Substitutions in an antibody Fv directed at a YmaF family protein

The target was a YmaF family protein from Bacillales: MHDHEIEQMKWMGRNVHVHQYSTQTSVNDGHSHTVQGTTSPVKNTMGHVHNYEGTTTFDDGHVHRFSGTTGPPIYSADGTHYHMLTGTTTFNDGHTHQYTGWTGKNVSG

The starting Fv, numbered sequentially along each chain, was: VH: QVQLQESGPGLVKPSETLSLTCTVSGGSITNARNLWGWIRQPPGKGLEWIGSIFYYGITNYNPSLKSRVTISVDTSKNQFSLKMNSMTAADTAVYYCARDDIVYDDELGTPTLTGFDYWGQGTLVTVSS VL: QSALTQPPSVSGAPGQRVAISCTGSSANIGAGTLVHWYQQLPRTAPKLLIYGNNKRPSGVPDRFSGSQSGTSASLVITGLQPEDEADYFCQSEIQGLLIQVFGTGTKVTVL

Predicted starting complex, target first:
């Protein structure tokens, strides 16, 4: 195995990135929650997406769970990128919430 | 330069379905940075957003119209379309297609929508028996 | 989904300052969603005039400015010109839904 091939395999394993996100849900039943967290790590390949999941902030005496897959990457002029996240929370306390927001820029490690 | 052009019938009978197409030129519809929207304006009245679509199929609709509206995209033709069922005289309006854009806002540290930066010239649709 | 509220009309003499209010709710402007403004000249499509509360696209004169506070936004035109006679619309989105809401529109008349 060439040294070049070994170095490529090492860098491919280290070329994963994540995104942080923090967005507010729709207002339902007189309140909202924050959908926040960090996406799954993924390699920066053309057209990639991230999975995400978590629990909302505690508001109005309860929480909801959320999960989903982001949209494809949106690139900024400096070569960094971000993704859209959109979905509906679990049904808790008699209701759900919708959310639509964007991640922050890609972060290594 | 991105240009948008509406096409479709100018006259629709009551209870029938409106079908409009927006052709995008000077740029690709297959761009995750953009939403492609439909907005209407009854004569002498204000603007009403109908809905928007990302090229990968995610749609958002005006809740008051959602039950009778479908927006779709045809990436192979660089086009997106509006169908609106059960037309009435109240639906008589100029129909615009337009592009919304996502730009990273450095002050807020987050992406934001810029609003509709490119518009078609509009097409009048009259609903009459 | 109620439209954002704008005065039906405002007027001013050439060179004067006019302001157009855009009032929303805690679900849109009051939740911190951004406000955009459009100018619509007679028999033409709307043109983006201000975006992100206070930013001007290339080619928009600096006599147009925008601001936001609380549940309201404002478009200000200083040094009013005859060509500013047009309809003006604000727009914002509903928190969490990517649902767009336009204002009721304001006719600016130059006296």
């Amino acid at each position: 195995m060439h040294d070049h091939e070994i170095e490529q395999m090492k860098w491919m394993g280290r070329n994963v990135h994540v995104h942080q996100y923090s967005t507010q849900t729709s207002v339902n039943d007189g309140h909202s929650h924050t959908v926040q967290g960090t996406t799954s790590p993924v390699k920066n390949t053309m057209g990639h997406v991230h999975n995400y999941e978590g629990t909302t902030t505690f508001d109005d005496g309860h929480v909801h769970r959320f999960s989903g897959t982001t949209g494809p990457p949106i690139y900024s002029a400096d070569g960094t990128h971000y993704h859209m996240l959109t979905g509906t929370t679990t049904f808790n306390d008699g209701h759900t919430h919708q959310y639509t927001g964007w991640t922050g820029k890609n972060v290594s490690g | 330069q991105v240009q948008l052009q509406e096409s479709g019938p100018g006259l629709v009978k009551p209870s029938e379905t409106l079908s409009l197409t927006c052709t995008v030129s000077g740029g690709s519809i297959t761009n995750a940075r953009n939403l492609w929207g439909w907005i209407r304006q009854p004569p002498g009245k204000g603007l009403e957003w109908i809905g928007s679509i990302f090229y990968y199929g995610i749609t958002n609709y005006n809740p008051s119209l959602k039950s009778r509206v479908t927006i779709s995209v045809d990436t192979s033709k660089n086009q997106f379309s509006l169908k609106m069922n059960s037309m009435t005289a109240a639906d008589t309006a100029v129909y615009y297609c337009a592009r919304d854009d996502i730009v990273y806002d450095d002050e807020l540290g987050t992406p934001t929508l810029t609003g509709f930066d490119y518009w078609g010239q509009g097409t009048l649709v009259t609903v009459s028996s | 989904q109620s439209a954002l509220t704008q005065p039906p009309s405002v007027s001013g003499a050439p060179g004067q300052r006019v302001a157009i209010s855009c009032t929303g709710s805690s679900a849109n402007i009051g939740a911190g969603t951004l406000v955009h403004w459009y100018q619509q000249l007679p028999r033409t499509a709307p043109k983006l005039l201000i975006y992100g509360n206070n930013k001007r696209p290339s080619g928009v004169p600096d006599r147009f400015s925008g601001s936001q506070s609380g549940t309201s936004a404002s478009l200000v035109i200083t040094g009013l010109q005859p060509e500013d006679e047009a309809d003006y619309f604000c727009q914002s989105e509903i928190q969490g839904l990517l649902i767009q809401v336009f204002g009721t529109g304001t006719k600016v008349t130059v006296l």

Every structure and binding effect described here was predicted by computation rather than measured.

1. Heavy Tyr55 to Leu with heavy Tyr104 to Asp: predicted binding deteriorated relative to the starting design, which remained the current lead. In CDR-H3, Tyr104 had rested against target Tyr82 and Lys105, whereas the aspartate formed a hydrogen bond to target Ser76. In CDR-H2, Leu55 gave up a marginal contact with target Pro72, and heavy Tyr56 lost target Met84. The polar bond may have been poor compensation for aromatic packing, although the two substitutions were not separated.

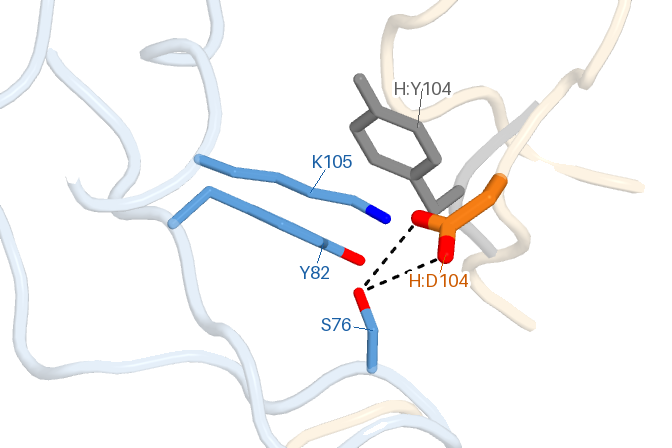
Heavy Tyr104 to Asp, with the old side chain in gray, the new one in orange, and target Ser76, Tyr82 and Lys105 in blue. Each close-up shows one of several predicted models, with close polar atoms joined by dashes; the description keeps to bonds found in a majority of the models.

2. When heavy Ile102 to Asp and heavy Pro111 to Tyr were introduced, modelled binding declined sharply. Both original CDR-H3 residues lay against Tyr82 and Trp102, aromatic residues on the target's strands. Tyr111 kept these partners and Asp102 hydrogen-bonded to both, but heavy Tyr104 lost target Tyr82 and Lys105. Stripping water from a carboxylate at this aromatic surface plausibly cost more than the new bonds returned, and the bulkier tyrosine may have disturbed the loop.

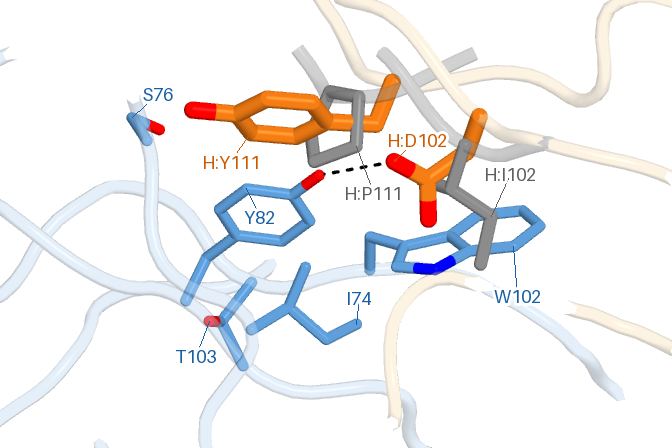
Heavy Pro111 to Tyr and Ile102 to Asp, with target Ile74, Ser76, Tyr82, Trp102 and Thr103.

3. Heavy Asn60 to Phe and heavy Pro111 to Leu together strengthened predicted binding, and both were carried forward. In CDR-H2, Asn60 had lacked a stable partner, while the phenylalanine reached target Thr100. Leu111 retained the proline's contacts with target Tyr82 and Trp102, added Ile74, and made a backbone hydrogen bond with Trp102. Nearby, heavy Ile102 exchanged target Tyr82 for Ile74. Broader nonpolar coverage was a likely source of the gain, but neither substitution could be credited alone.

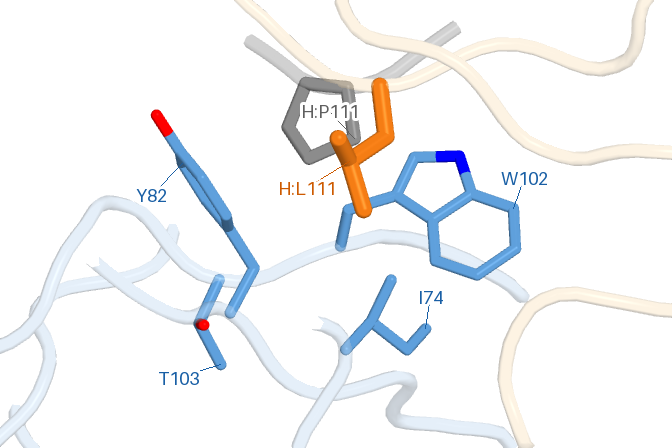
Heavy Pro111 to Leu, with target Ile74, Tyr82, Trp102 and Thr103.

4. Heavy Thr30 to Ser with heavy Thr112 to Gly: computed binding improved over the current lead, and this candidate replaced it. Position 30, in CDR-H1, made no lasting contact in either form, and position 112, in CDR-H3, only grazed target Trp102 before and after. Heavy Tyr55 and Tyr56 even lost some packing, so the contacts did not explain the improvement.

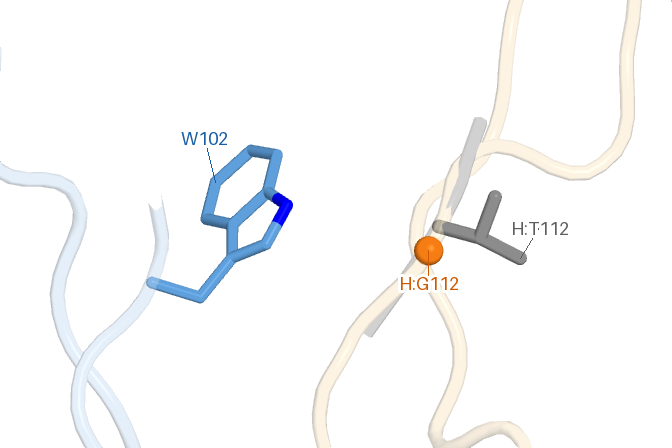
Heavy Thr112 to Gly, with target Trp102.

5. When heavy Thr110 to Phe was introduced, predicted binding declined, and the candidate was set aside. This CDR-H3 threonine had hydrogen-bonded to the backbone of Thr103, in a target loop, which the phenylalanine merely brushed. A phenyl ring cannot replace a hydroxyl in such a bond, and that loss probably outweighed the contacts that heavy Tyr56 regained with target Gly71 and Met84.

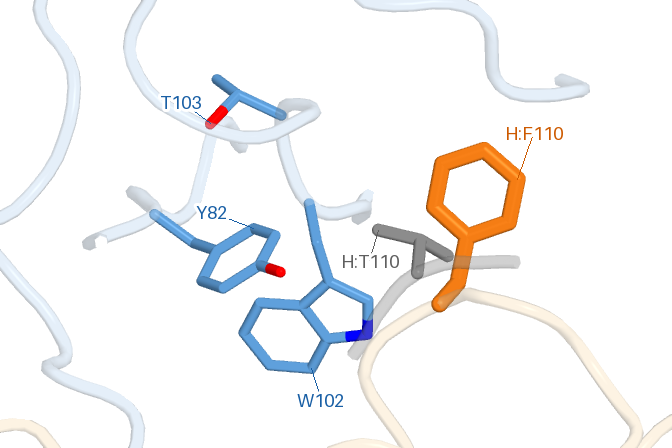
Heavy Thr110 to Phe, with target Tyr82, Trp102 and Thr103.

6. Heavy Arg33 to Tyr greatly weakened modelled binding and was not retained. The CDR-H1 tyrosine lay against target Ile74, as the arginine had, and added a hydrogen bond to the backbone of target Tyr75. However, hydrogen bonds disappeared between heavy Leu111 and target Trp102, and between light Gln95 and target Thr25. Losses on both chains suggested that accommodating a rigid ring had shifted the seating of the Fv.

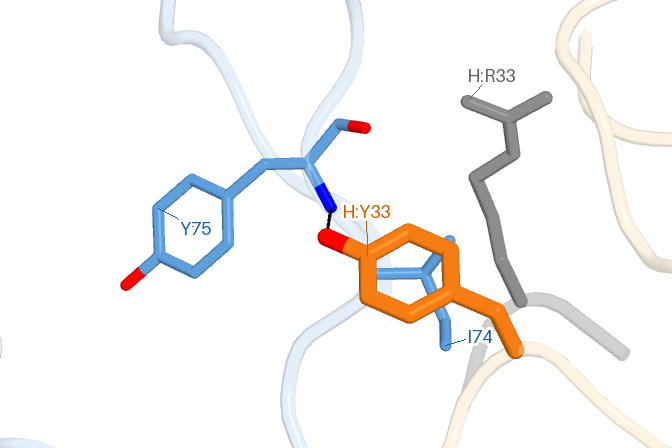
Heavy Arg33 to Tyr, with target Ile74 and Tyr75.

7. Heavy Tyr56 to Phe with heavy Ile102 to Phe: predicted binding deteriorated markedly, and the current lead stood. Position 56, in CDR-H2, still met target Pro72, and position 102 still met target Trp102. Additional packing appeared elsewhere, while heavy Leu111 lost its backbone hydrogen bond. These changes hardly accounted for so large a decline, which could have reflected the missing hydroxyl at 56, the added bulk at 102, or both.

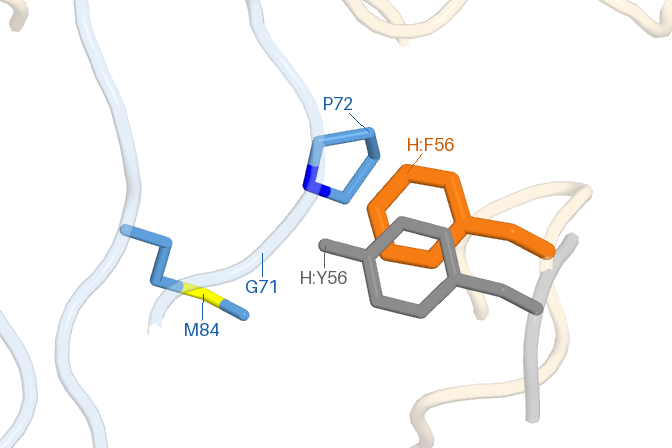
Heavy Tyr56 to Phe, with target Gly71, Pro72 and Met84.

8. When heavy Leu111 to Pro and heavy Gly112 to Thr restored the starting CDR-H3, computed binding held roughly steady, and the current lead was kept. Proline preserved the contacts with target Tyr82 and Trp102 but gave up Ile74 and the backbone hydrogen bond, while Thr112 lost the glycine's faint contact with Trp102. In possible compensation, heavy Tyr56 regained target Gly71 and Met84, and heavy Ile102 regained target Tyr82. The earlier gains thus did not appear to require the Leu111 and Gly112 pair.

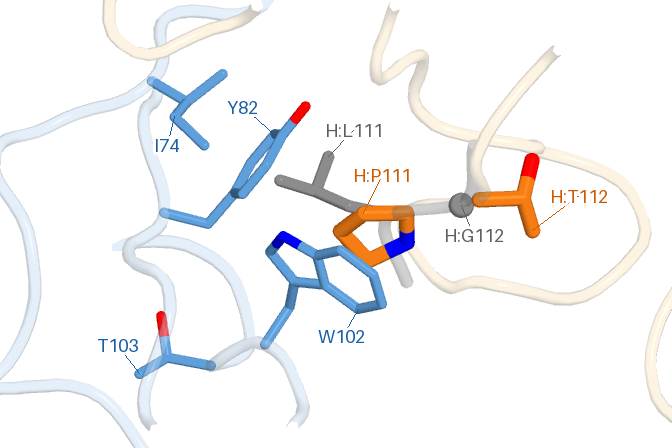
Heavy Leu111 to Pro and Gly112 to Thr, with target Ile74, Tyr82, Trp102 and Thr103.

9. Light Thr33 to Gln strengthened predicted binding, and this candidate became the current lead. Neither residue at this CDR-L1 position engaged the target consistently. The new contacts arose in CDR-H2, where heavy Phe54 reached target Trp102 and heavy Tyr56 reached target Gly71 and Met84. The benefit was presumably indirect, by a route that the contacts did not reveal.

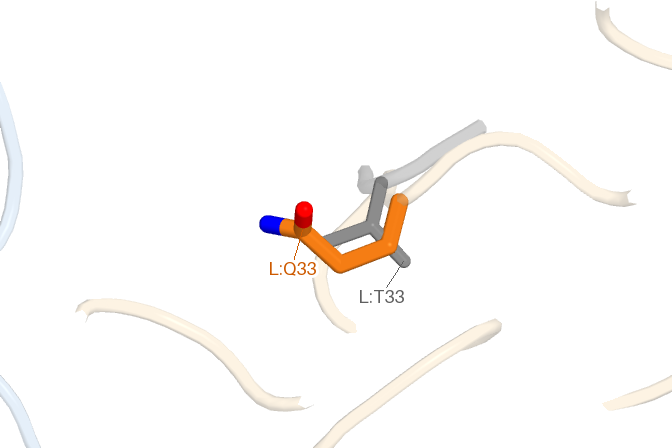
Light Thr33 to Gln, with no target residue near enough to be drawn.

10. Heavy Leu113 to Val: modelled binding deteriorated steeply, and leucine was retained. Both side chains only skimmed target Trp102, so direct contact left the result unexplained. Valine is shorter and branches closer to the backbone, and it may have supported the conformation of CDR-H3 less well.

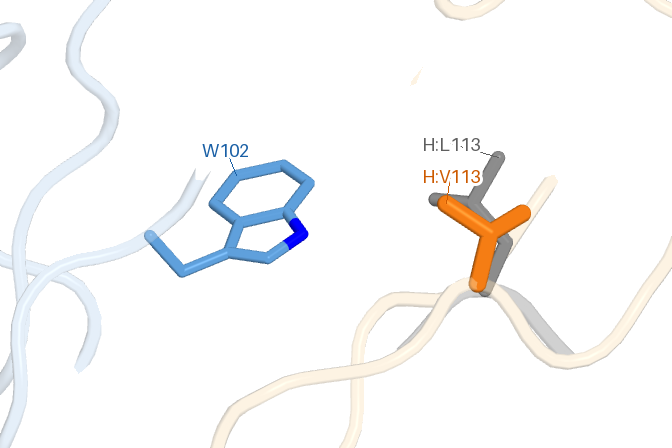
Heavy Leu113 to Val, with target Trp102.

11. When heavy Phe60 to Val and light Leu97 to Tyr were introduced, predicted binding declined, and neither was kept. The valine no longer reached target Thr100, and heavy Phe54 lost target Trp102. In CDR-L3, the tyrosine met target Ser26 and Gln98 just as the leucine had. Shortening heavy position 60 offered the more visible explanation, though a cost from the light-chain substitution could not be excluded.

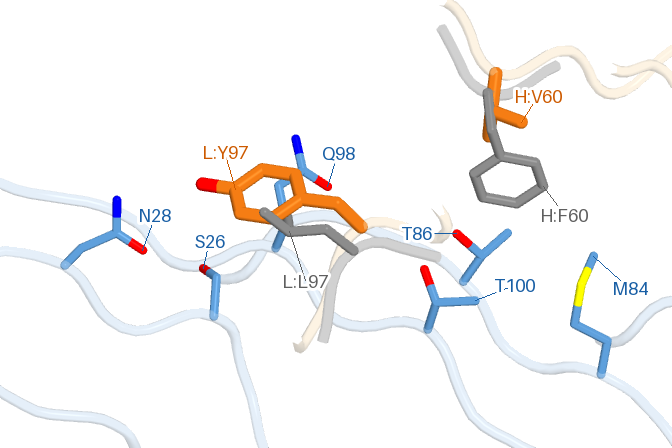
Light Leu97 to Tyr and heavy Phe60 to Val, with target Ser26, Asn28, Met84, Thr86, Gln98 and Thr100.

12. Heavy Leu111 to Tyr and light Leu97 to Phe together severely weakened computed binding and were discarded. Tyr111 kept target Tyr82 and Trp102 but lost Ile74, while Phe97 kept target Ser26 and Gln98. Heavy Ala32 also parted from target Pro72, and heavy Tyr104 from target Tyr82. The latter loss had accompanied Tyr111 in the second candidate too, suggesting that a large ring crowded this site, although neither candidate tested it alone.

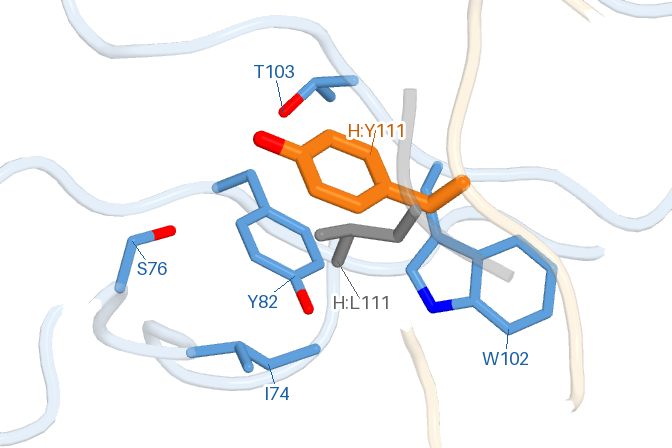
Heavy Leu111 to Tyr, with target Ile74, Ser76, Tyr82, Trp102 and Thr103.

13. Heavy Leu111 to Lys: predicted binding deteriorated, leaving the current lead in place. The leucine had nestled against target Ile74, Tyr82 and Trp102, whereas the lysine maintained no contact with the target. Its charged tip probably favored solvent over this largely nonpolar patch.

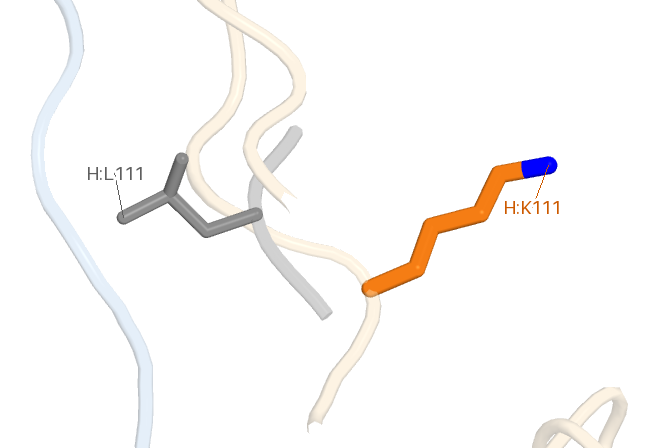
Heavy Leu111 to Lys, with the old binder superimposed on the new pose and no target residue near enough to be drawn.

14. When light Gln33 to Gly and light Leu98 to Ala were introduced, modelled binding declined, and the candidate was dropped. In CDR-L3, the alanine still touched target Thr100, but had less nonpolar surface to offer than leucine. Gly33, like the glutamine, had no regular target partner. Heavy Phe54 lost the contact with target Trp102 that had arrived with light Gln33, and heavy Tyr104 lost target Tyr82. Either truncation could have loosened the interface.

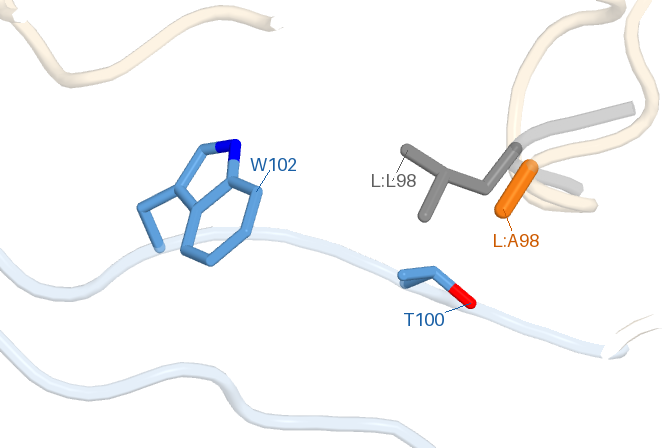
Light Leu98 to Ala, with target Thr100 and Trp102.

15. Heavy Tyr56 to Arg greatly weakened predicted binding and was not adopted. The tyrosine had covered target Gly71, Pro72 and Met84, and the arginine held none of them. Despite some new contacts elsewhere, heavy Ala32, Arg33 and Phe54 also lost target Pro72, Ile74 and Trp102, respectively. Aromatic faces pair well with proline and methionine, and a flexible, charged side chain appeared to be a poor substitute.

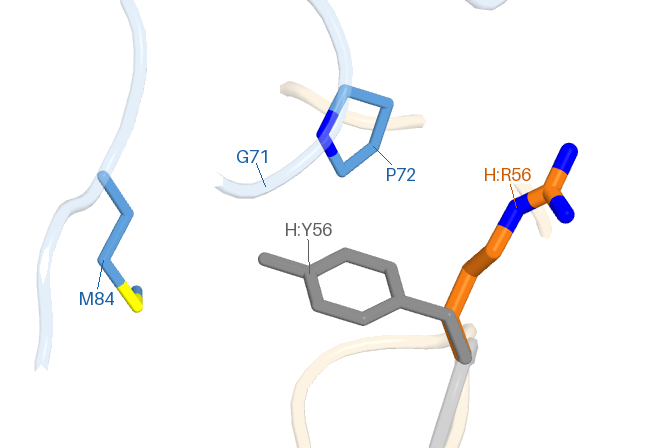
Heavy Tyr56 to Arg, with target Gly71, Pro72 and Met84.

The best design overall was the ninth candidate, which carried heavy Thr30 to Ser, Asn60 to Phe, Pro111 to Leu and Thr112 to Gly, together with light Thr33 to Gln. Its interface was modelled with confidence, and it was predicted to bind far better than the starting Fv.

Its sequence was: VH: QVQLQESGPGLVKPSETLSLTCTVSGGSISNARNLWGWIRQPPGKGLEWIGSIFYYGITFYNPSLKSRVTISVDTSKNQFSLKMNSMTAADTAVYYCARDDIVYDDELGTLGLTGFDYWGQGTLVTVSS VL: QSALTQPPSVSGAPGQRVAISCTGSSANIGAGQLVHWYQQLPRTAPKLLIYGNNKRPSGVPDRFSGSQSGTSASLVITGLQPEDEADYFCQSEIQGLLIQVFGTGTKVTVL

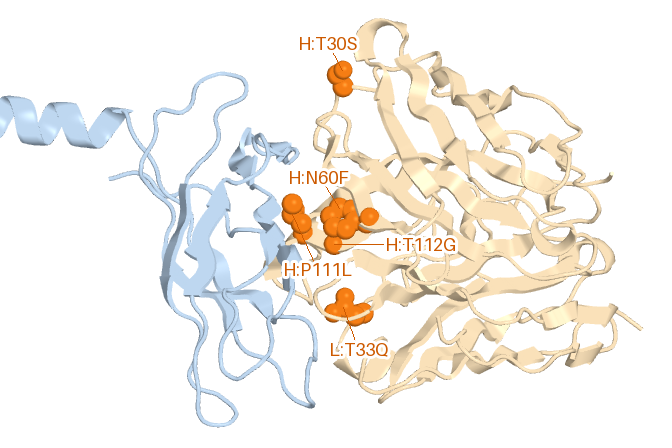
The final complex, with the target in pale blue, the binder in pale orange, and the side chains that differ from the start as orange spheres.

The predictions favored uncharged, closely fitting side chains over the target's nonpolar surface. Target Ile74, Tyr82 and Trp102 were best served by moderately sized residues, namely heavy Ile102 and leucine at heavy 111 (or proline, alongside Thr112), flanked by heavy Arg33 and Tyr104. Aromatic residues suited CDR-H2: heavy Phe54 met target Met84 and Trp102, heavy Phe60 met Thr100, and heavy Tyr56 covered Gly71, Pro72 and Met84, with heavy Ala32 also on Pro72. In the light chain, Gln95 and Gly96 hydrogen-bonded to the target backbone at Thr25 and Thr100, while Leu97 lay against target Ser26 and Gln98, and Leu98 against Thr100. The predictions also favored heavy Thr110, heavy Leu113 and light Gln33, despite their limited or absent direct contact.

They disfavored positive charge at heavy 56 or 111, tyrosine at heavy 33, phenylalanine at heavy 110 and valine at heavy 113. Less certainly, because these came in pairs, they disfavored aspartate at heavy 102 or 104, aromatic rings at heavy 102, heavy 111 or light 97, and smaller side chains at heavy 60 or light 98. Candidates that gained a hydrogen bond while losing established aromatic packing were consistently predicted to bind less well.